# Editing a minibinder against elongation factor P

The starting design is an 82-residue minibinder with three helices. It rests its first and third helices against strands and loops of its target, elongation factor P from Thalassobacter. All structures and binding effects described here come from computation rather than experiment.

Target sequence: MLRQLGLAALMALMAGGAQAMICTFEAECFEQDGCMDSGFGFEVTTSDTGTLQFVTEFGDLDVVWSSDDIGTFSGLATGAGADYFLTTGSEGARLSVHLDGPVAVTYIGQCEGGL

Starting design: QPNMPLMLAFMLAMRRVRKAVKFAEENPGVSKEELLKAIREIKDSFIEIVNSQTNITDEQRERAIRNFEKKYAKIEAEIEAQ

Modelled complex:
């Protein structure tokens, strides 16, 4: 029946886009090398076990603490040799990355969509 | 350091590629062929670094290389289109 096939395809398309916040960062700032254009980004998604993750080009990063409020999200994640603090709001997003060294890198961008 | 954090290796290599592209844009004497050679050397160095890591899984290694090459290929295509 046409309704069954059409509904299944429509549900798959809608489900694919509704469960992720997509973050893109146009600037990447090293403390001593300054800021330059960035192509870095990731998705914030719920894992199969119900925990949050940052899904990045170099691995899934476990969110170990988060806070969600009206129009804002904050999350602390770890993995791939670094610690990550993401904050989002009406004015965009900031990501602080801390690595051994010590090295701190700031990403400036925005997140779209919702958790 | 005997092992570099995977995230650091990836982002530093990609930053070096972007710096090479910017340098070529600011210096008309740099040929397309010279730029492509320079960024290929950066990619090869990144792959060597990732393959030498002992504290990552095979899945992490493969994913990092695949995604770096995908970003690299987009930059390469943009250079060729100029």
């Amino acid at each position: 029946m046409l309704r069954q096939l059409g509904l299944a395809a429509l549900m798959a398309l809608m489900a694919g886009g509704a469960q992720a916040m997509i973050c893109t960062f146009e600037a990447e700032c090293f403390e001593q090398d300054g800021c330059m254009d960035s192509g870095f980004g990731f998705e914030v998604t719920t894992s199969d076990t119900g925990t949050l993750q940052f899904v990045t080009e170099f691995g899934d990063l476990d969110v170990v603490w988060s806070s969600d409020d009206i129009g804002t999200f904050s999350g602390l994640a770890t993995g791939a040799g670094a610690d990550y603090f993401l904050t989002t709001g009406s004015e965009g997003a900031r990501l602080s990355v801390h690595l051994d060294g010590p090295v701190a890198v700031t990403y400036i961008g925005q997140c779209e969509g919702g958790l | 350091q005997p092992n570099m954090p995977l995230m650091l290796a990836f982002m530093l290599a990609m930053r070096r590629v972007r710096k090479a592209v910017k340098f070529a844009e600011e210096n008309p004497g740099v040929s397309k062929e010279e730029l492509l050679k320079a960024i290929r050397e950066i990619k090869d160095s990144f792959i060597e670094i990732v393959n030498s890591q002992t504290n990552i899984t095979d899945e992490q290694r493969e994913r990092a290389i695949r995604n770096f090459e995908k970003k690299y290929a987009k930059i390469e295509a943009e250079i060729e289109a100029q």

On binder helix 1, Leu6, Met7, Leu8, Phe10 and Leu12 meet a largely nonpolar target surface that includes Phe30, Phe58 and Leu99. Further along, binder Arg15, Arg18 and Lys19 face the target's acidic Glu28 and Asp33. From helix 3, Arg63, Asn67 and Lys71 reach the region around target Glu57 and Asp60.

## Trial 1: P5Q and R63S

What happens when the binder's loop residue Pro5 becomes glutamine and Arg63 in helix 3 becomes serine?

Prediction: The variant is inferior to the starting design by the score. Pro5 originally lies against target Gly81, while Arg63 pairs with target Asp60, touches Gly59 and hydrogen-bonds to the Thr56 backbone. The variant cannot be placed reliably. Serine is probably too short to replace arginine here, but neither edit is tested alone. Both are dropped.

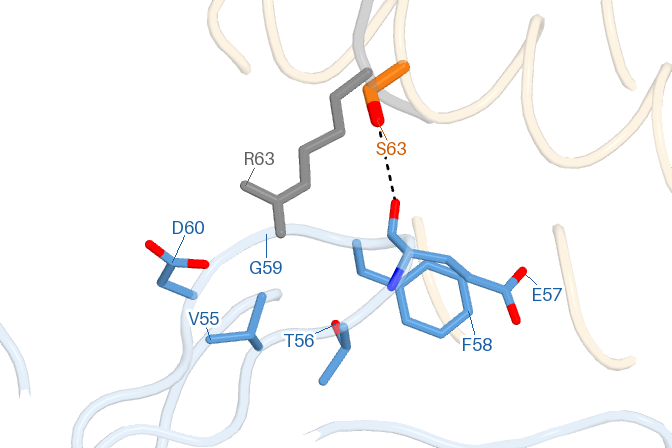
R63S near target Thr56, Gly59 and Asp60, with the old side chain in gray, the new one in orange and target residues in blue. Here and below, any dashes link polar atoms that lie close in one sampled model; the discussion ignores those that don't recur across predictions.

## Trial 2: E69K

Does reversing the charge at binder position 69, in helix 3, matter?

Prediction: Predicted affinity is higher, and E69K enters the working design. Neither glutamate nor lysine makes a lasting target contact here, although binder Leu8 gains packing against target Phe30. A more positive binder may suit the acidic target surface, but no direct contact explains the gain.

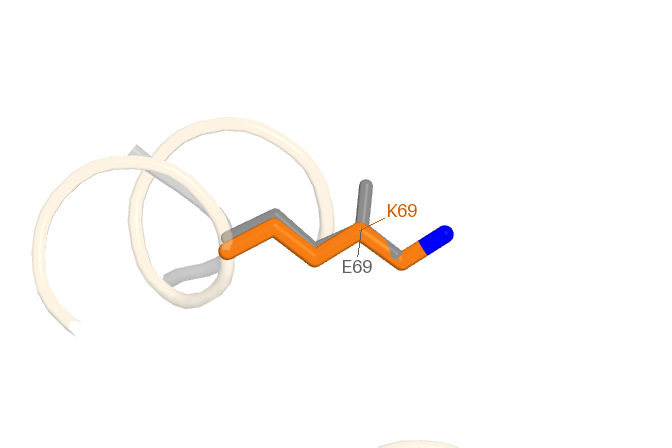
E69K, with no target residue near enough to be drawn.

## Trial 3: K19N

How does the design fare with asparagine replacing Lys19 in binder helix 1?

Prediction: Predicted affinity is much lower, so Lys19 stays. The lysine forms a salt bridge with target Asp33 and leans on Met36, whereas the variant has no dependable binding pose. A short, neutral amide probably lacks both the reach and the charge this site calls for.

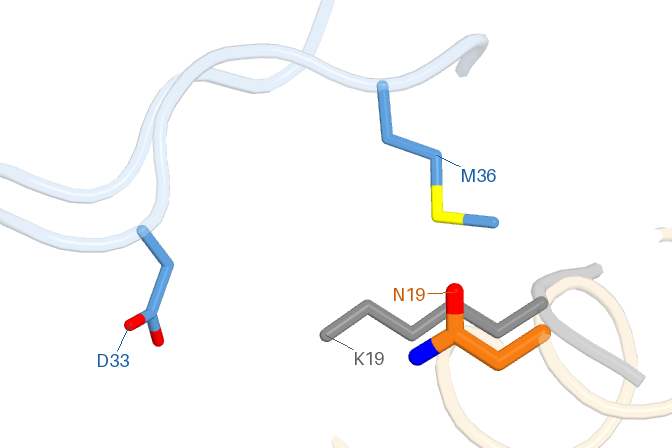
K19N beside target Asp33 and Met36.

## Trial 4: M11L

What follows from exchanging Met11 in binder helix 1 for leucine?

Prediction: By the score, this edit is inferior, and it is not kept. Met11 touches target Phe40 and Phe58, but leucine retains only Phe40. Packing also disappears between binder Met7 and target Tyr107, binder Leu8 and target Phe30, and binder Arg18 and target Asp37. Branched leucine may fit less readily than flexible methionine, shifting the helix.

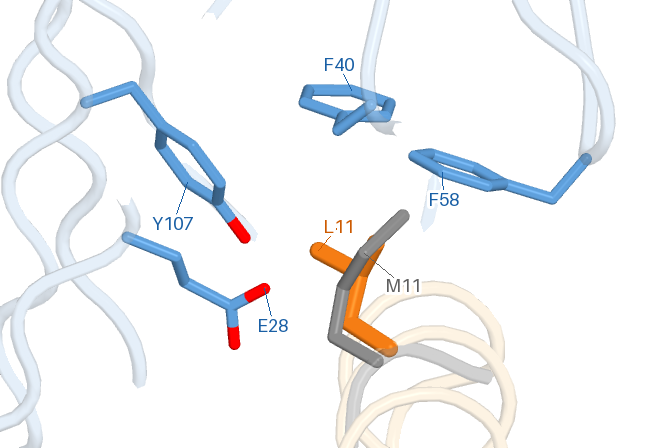
M11L among target Glu28, Phe40, Phe58 and Tyr107.

## Trial 5: F10I and K19D

What is the effect of placing isoleucine at position 10 and aspartate at position 19 of binder helix 1?

Prediction: The pair is far inferior by the score and is discarded. In the working design, Phe10 rests on target Glu57 and Phe58, and Lys19 pairs with target Asp33. No trustworthy pose emerges after the edits. Aspartate probably repels Asp33, and K19N suggests that losing the lysine could be enough, so the effect of F10I remains unknown.

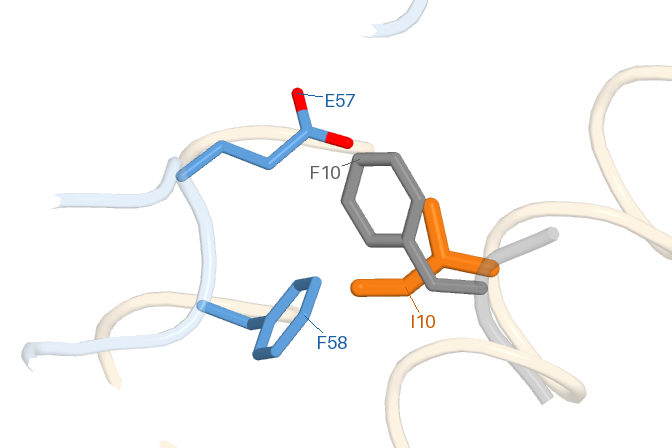
F10I next to target Glu57 and Phe58.

## Trial 6: R15E

How does the design respond when Arg15 in binder helix 1 becomes glutamate?

Prediction: Predicted affinity is far lower, and the edit is rejected. Arg15 forms salt bridges with target Glu28 and Asp33, hydrogen-bonds to their backbones and that of Gly34, and lies against Phe30 and Met36. The glutamate variant finds no convincing placement, plausibly because it removes this network and puts a negative charge between two others.

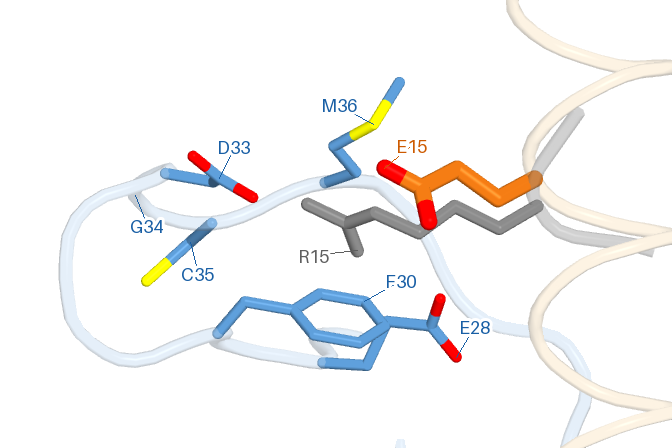
R15E with target Glu28, Phe30, Asp33, Gly34 and Met36.

## Trial 7: R18K

What changes if lysine takes the place of Arg18 in binder helix 1?

Prediction: The variant is far inferior by the score, so Arg18 remains. Arginine pairs with target Glu28, touches Asp37 and hydrogen-bonds to its backbone. Lysine only grazes the target from Met36 to Gly39. Binder Phe10 and Met11 also lose target Phe58, although binder Met7 gains Phe40. Charge alone seems insufficient without arginine's reach and multiple hydrogen-bond donors.

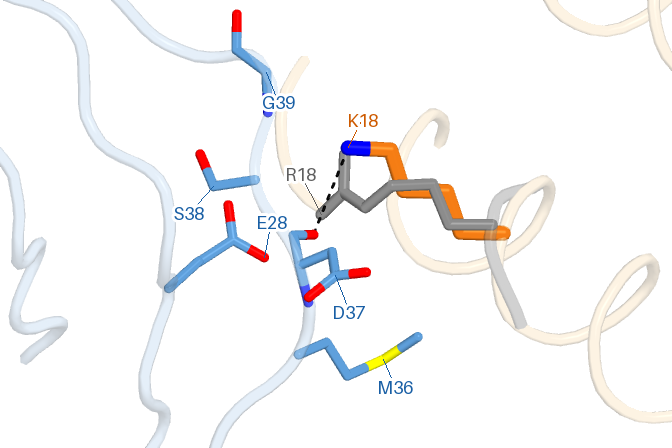
R18K near target Glu28 and the stretch from Met36 to Gly39.

## Trial 8: M7A

What comes of shortening Met7, early in binder helix 1, to alanine?

Prediction: Predicted affinity is much higher, and M7A joins E69K in the working design. Met7 contacts target Phe58, Tyr84, Val97 and Tyr107. Alanine keeps Phe58, preserves the backbone hydrogen bond to target Ala80 and now nestles against that residue too. Meanwhile, binder Met11 leaves target Phe40 and takes over Val97 and Tyr107. The smaller side chain appears to make room for its neighbor one helical turn away.

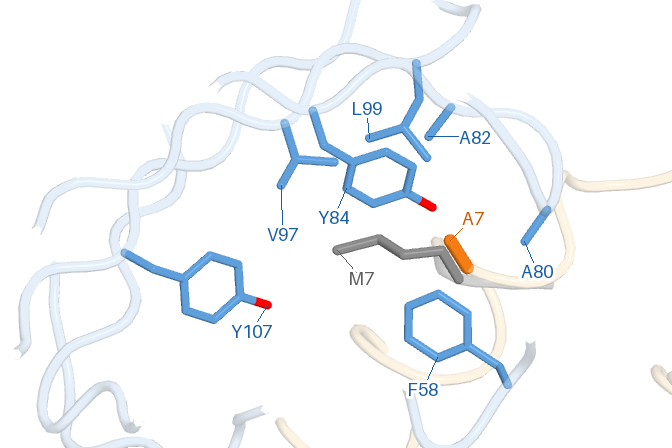
M7A among target Phe58, Ala80, Tyr84, Val97 and Tyr107.

## Trial 9: Y72H

Does histidine in place of Tyr72 in binder helix 3 make a difference?

Prediction: Predicted affinity is essentially unchanged, and the working design keeps Tyr72. Neither ring holds a consistent contact with the target, which probably accounts for the indifference.

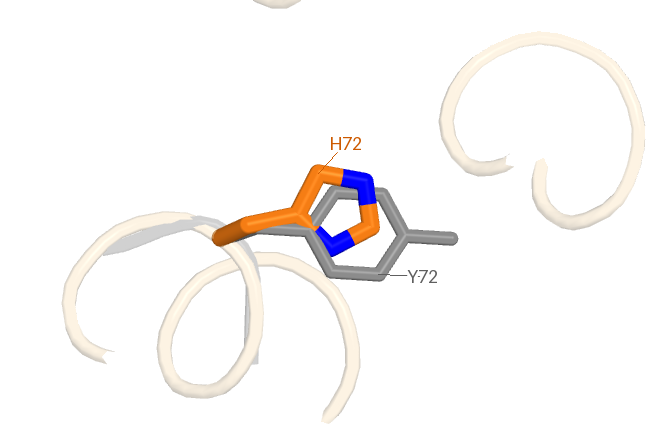
Y72H, with no target residue within drawing range.

## Trial 10: R15L

How does nonpolar leucine perform at binder position 15?

Prediction: Leucine is far inferior by the score and is set aside. Where Arg15 engages target Glu28, Asp33 and Gly34, the variant yields no reliable pose. Leucine could in principle pack against target Phe30 and Met36, but its side chain offers neither charge nor hydrogen bonds, suggesting that packing is not enough.

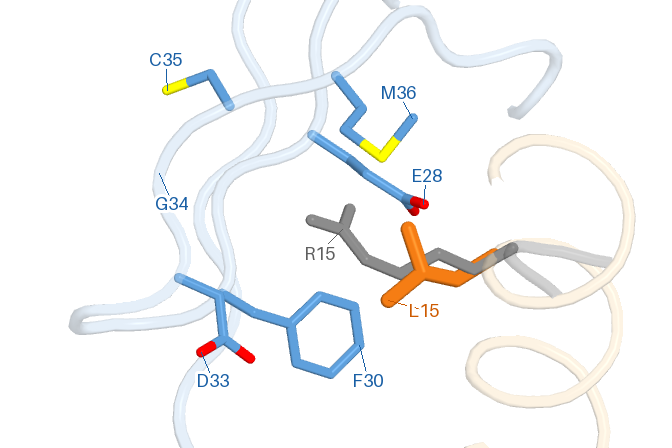
R15L beside target Glu28, Phe30, Asp33 and Met36.

## Trial 11: R15K

How does positively charged lysine perform at the same position?

Prediction: Predicted affinity is much lower, leaving Arg15 in place. Although lysine could pair with target Glu28 or Asp33, the variant has no well-defined position on the target. A single amino group probably cannot match arginine's flat guanidinium group in engaging two acids and the backbone at once.

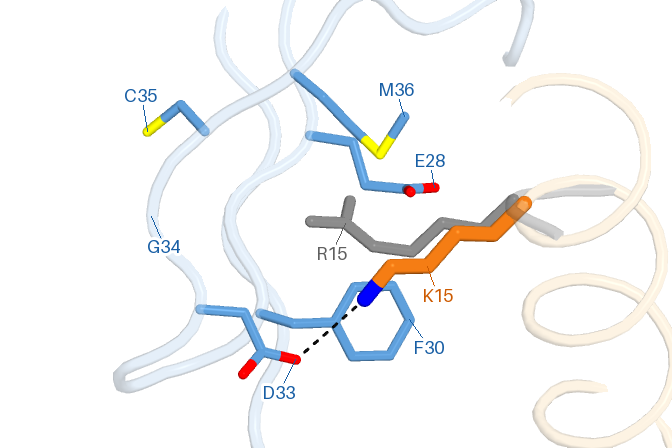
R15K near target Glu28, Asp33 and Gly34.

## Trial 12: P2K and K37A

What happens with lysine replacing Pro2 in the binder's opening loop and alanine replacing Lys37 in helix 2?

Prediction: The variant is about level with the working design by the score, and neither edit is adopted. Pro2 has no regular target partner, while Lys2 forms a salt bridge with target Asp100. Position 37 makes no stable contact in either form. A salt bridge from a mobile chain end may be worth little, though offsetting effects cannot be excluded.

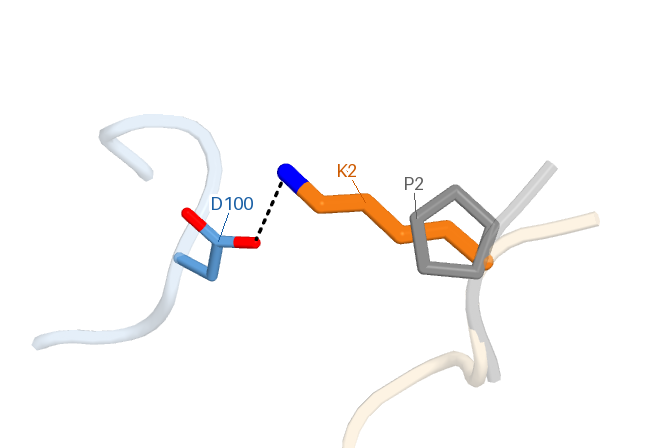
P2K beside target Asp100.

## Trial 13: A9I and A13G

What results from turning Ala9 into isoleucine and Ala13 into glycine in binder helix 1?

Prediction: This pair is superior by the score, and both edits pass into the working design. Neither position touches the target consistently before or after, so the contacts leave the gain unexplained. Altered packing within the binder is possible, and neither edit can be credited alone.

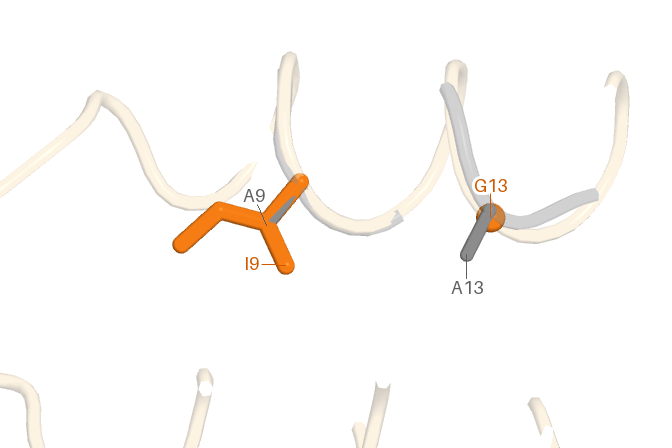
A9I and A13G, with no target residue close enough to appear.

## Trial 14: F10Y and K71R

How does the binder fare with tyrosine for Phe10 in helix 1 and arginine for Lys71 in helix 3?

Prediction: Predicted affinity stays about the same, so the working design is unaltered. Tyr10 preserves the packing against target Glu57 and Phe58 and adds a hydrogen bond to Glu57. Arg71 repeats the lysine's salt bridge and packing with target Glu57, along with its hydrogen bond to the Gly39 backbone. The added bond may merely replace one with water.

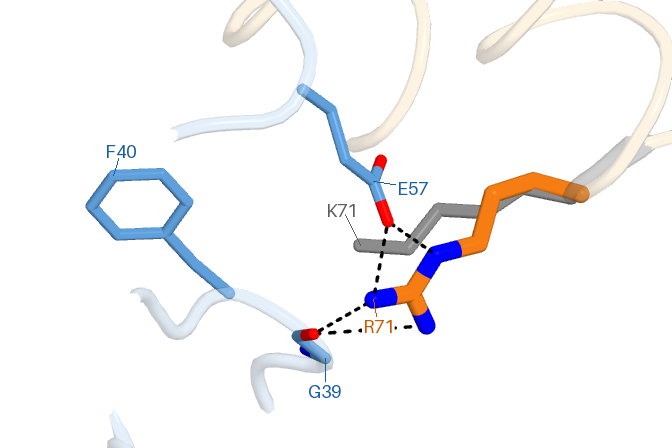
K71R with target Gly39, Phe40 and Glu57.

## Trial 15: R15H and N67D

What do histidine at position 15 in binder helix 1 and aspartate at position 67 in helix 3 do together?

Prediction: Together they are far inferior by the score, and both are dropped. His15 hydrogen-bonds to target Glu28 and Asp33 and still touches Phe30 and Met36, but lacks arginine's salt bridges. Asp67 stays against target Glu57 without asparagine's hydrogen bond to its backbone. Binder Arg18 loses its Glu28 salt bridge, and binder Ala7 and Leu12 lose packing with target Ala80 and Phe30, respectively, while binder Met11 regains Phe40. Mostly neutral histidine and negative aspartate could each suit this acidic surface poorly, but their effects cannot be separated.

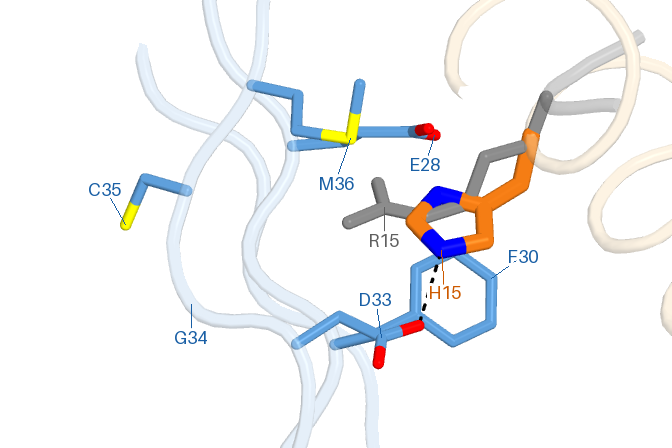
R15H among target Glu28, Phe30, Asp33 and Met36.

## Trial 16: M11Y

What is the effect of tyrosine at position 11 in binder helix 1?

Prediction: Predicted affinity is far lower, and Met11 is retained. Methionine sits against target Phe58, Val97 and Tyr107, whereas the tyrosine variant's placement is uncertain. Taken with M11L, this suggests that the site prefers a slender, flexible side chain to a branched or aromatic one.

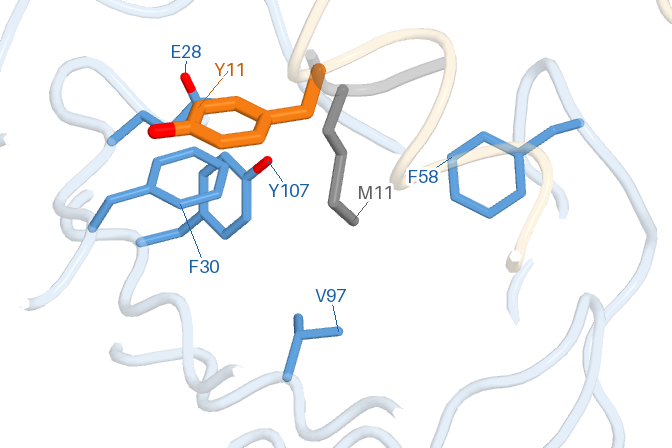
M11Y laid onto the earlier design's pose, near target Phe30, Phe58, Val97 and Tyr107.

## The resulting design

The best design carries M7A, A9I, A13G and E69K. Its predicted affinity is much higher than that of the starting design, and its interface is modelled with confidence.

Final design: QPNMPLALIFMLGMRRVRKAVKFAEENPGVSKEELLKAIREIKDSFIEIVNSQTNITDEQRERAIRNFKKKYAKIEAEIEAQ

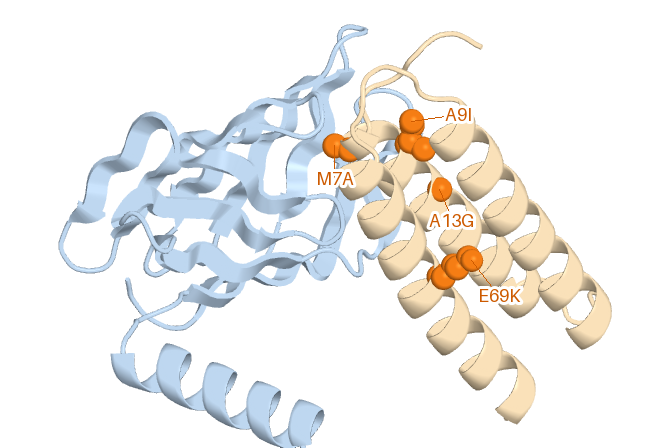
The whole final complex, with the target in pale blue, the binder in pale orange and side chains that differ from the start as orange spheres.

## What this target wants from a binder

The predictions favor a positive cluster on binder helix 1 facing target Glu28 and Asp33: arginine at 15 and 18, and lysine at 19. Beside it they favor a nonpolar face, with small alanine at 7 and flexible methionine at 11 reaching target Phe58, Val97 and Tyr107. Binder Leu6, Leu8, Leu12 and an aromatic ring at 10 complete that face, although the leucines are never varied.

On binder helix 3, Arg63, Asn67 and a positive residue at 71 supply polar contacts around target Glu57 and Asp60, but these positions are tested only in paired edits. Away from the interface, the predictions favor binder Lys69 and the combination of Ile9 and Gly13.

The changes predicted to weaken binding, and so the ones to avoid, are replacing binder Arg15 or Arg18 even with lysine, putting a short neutral or acidic residue at 19, and using leucine or tyrosine at 11.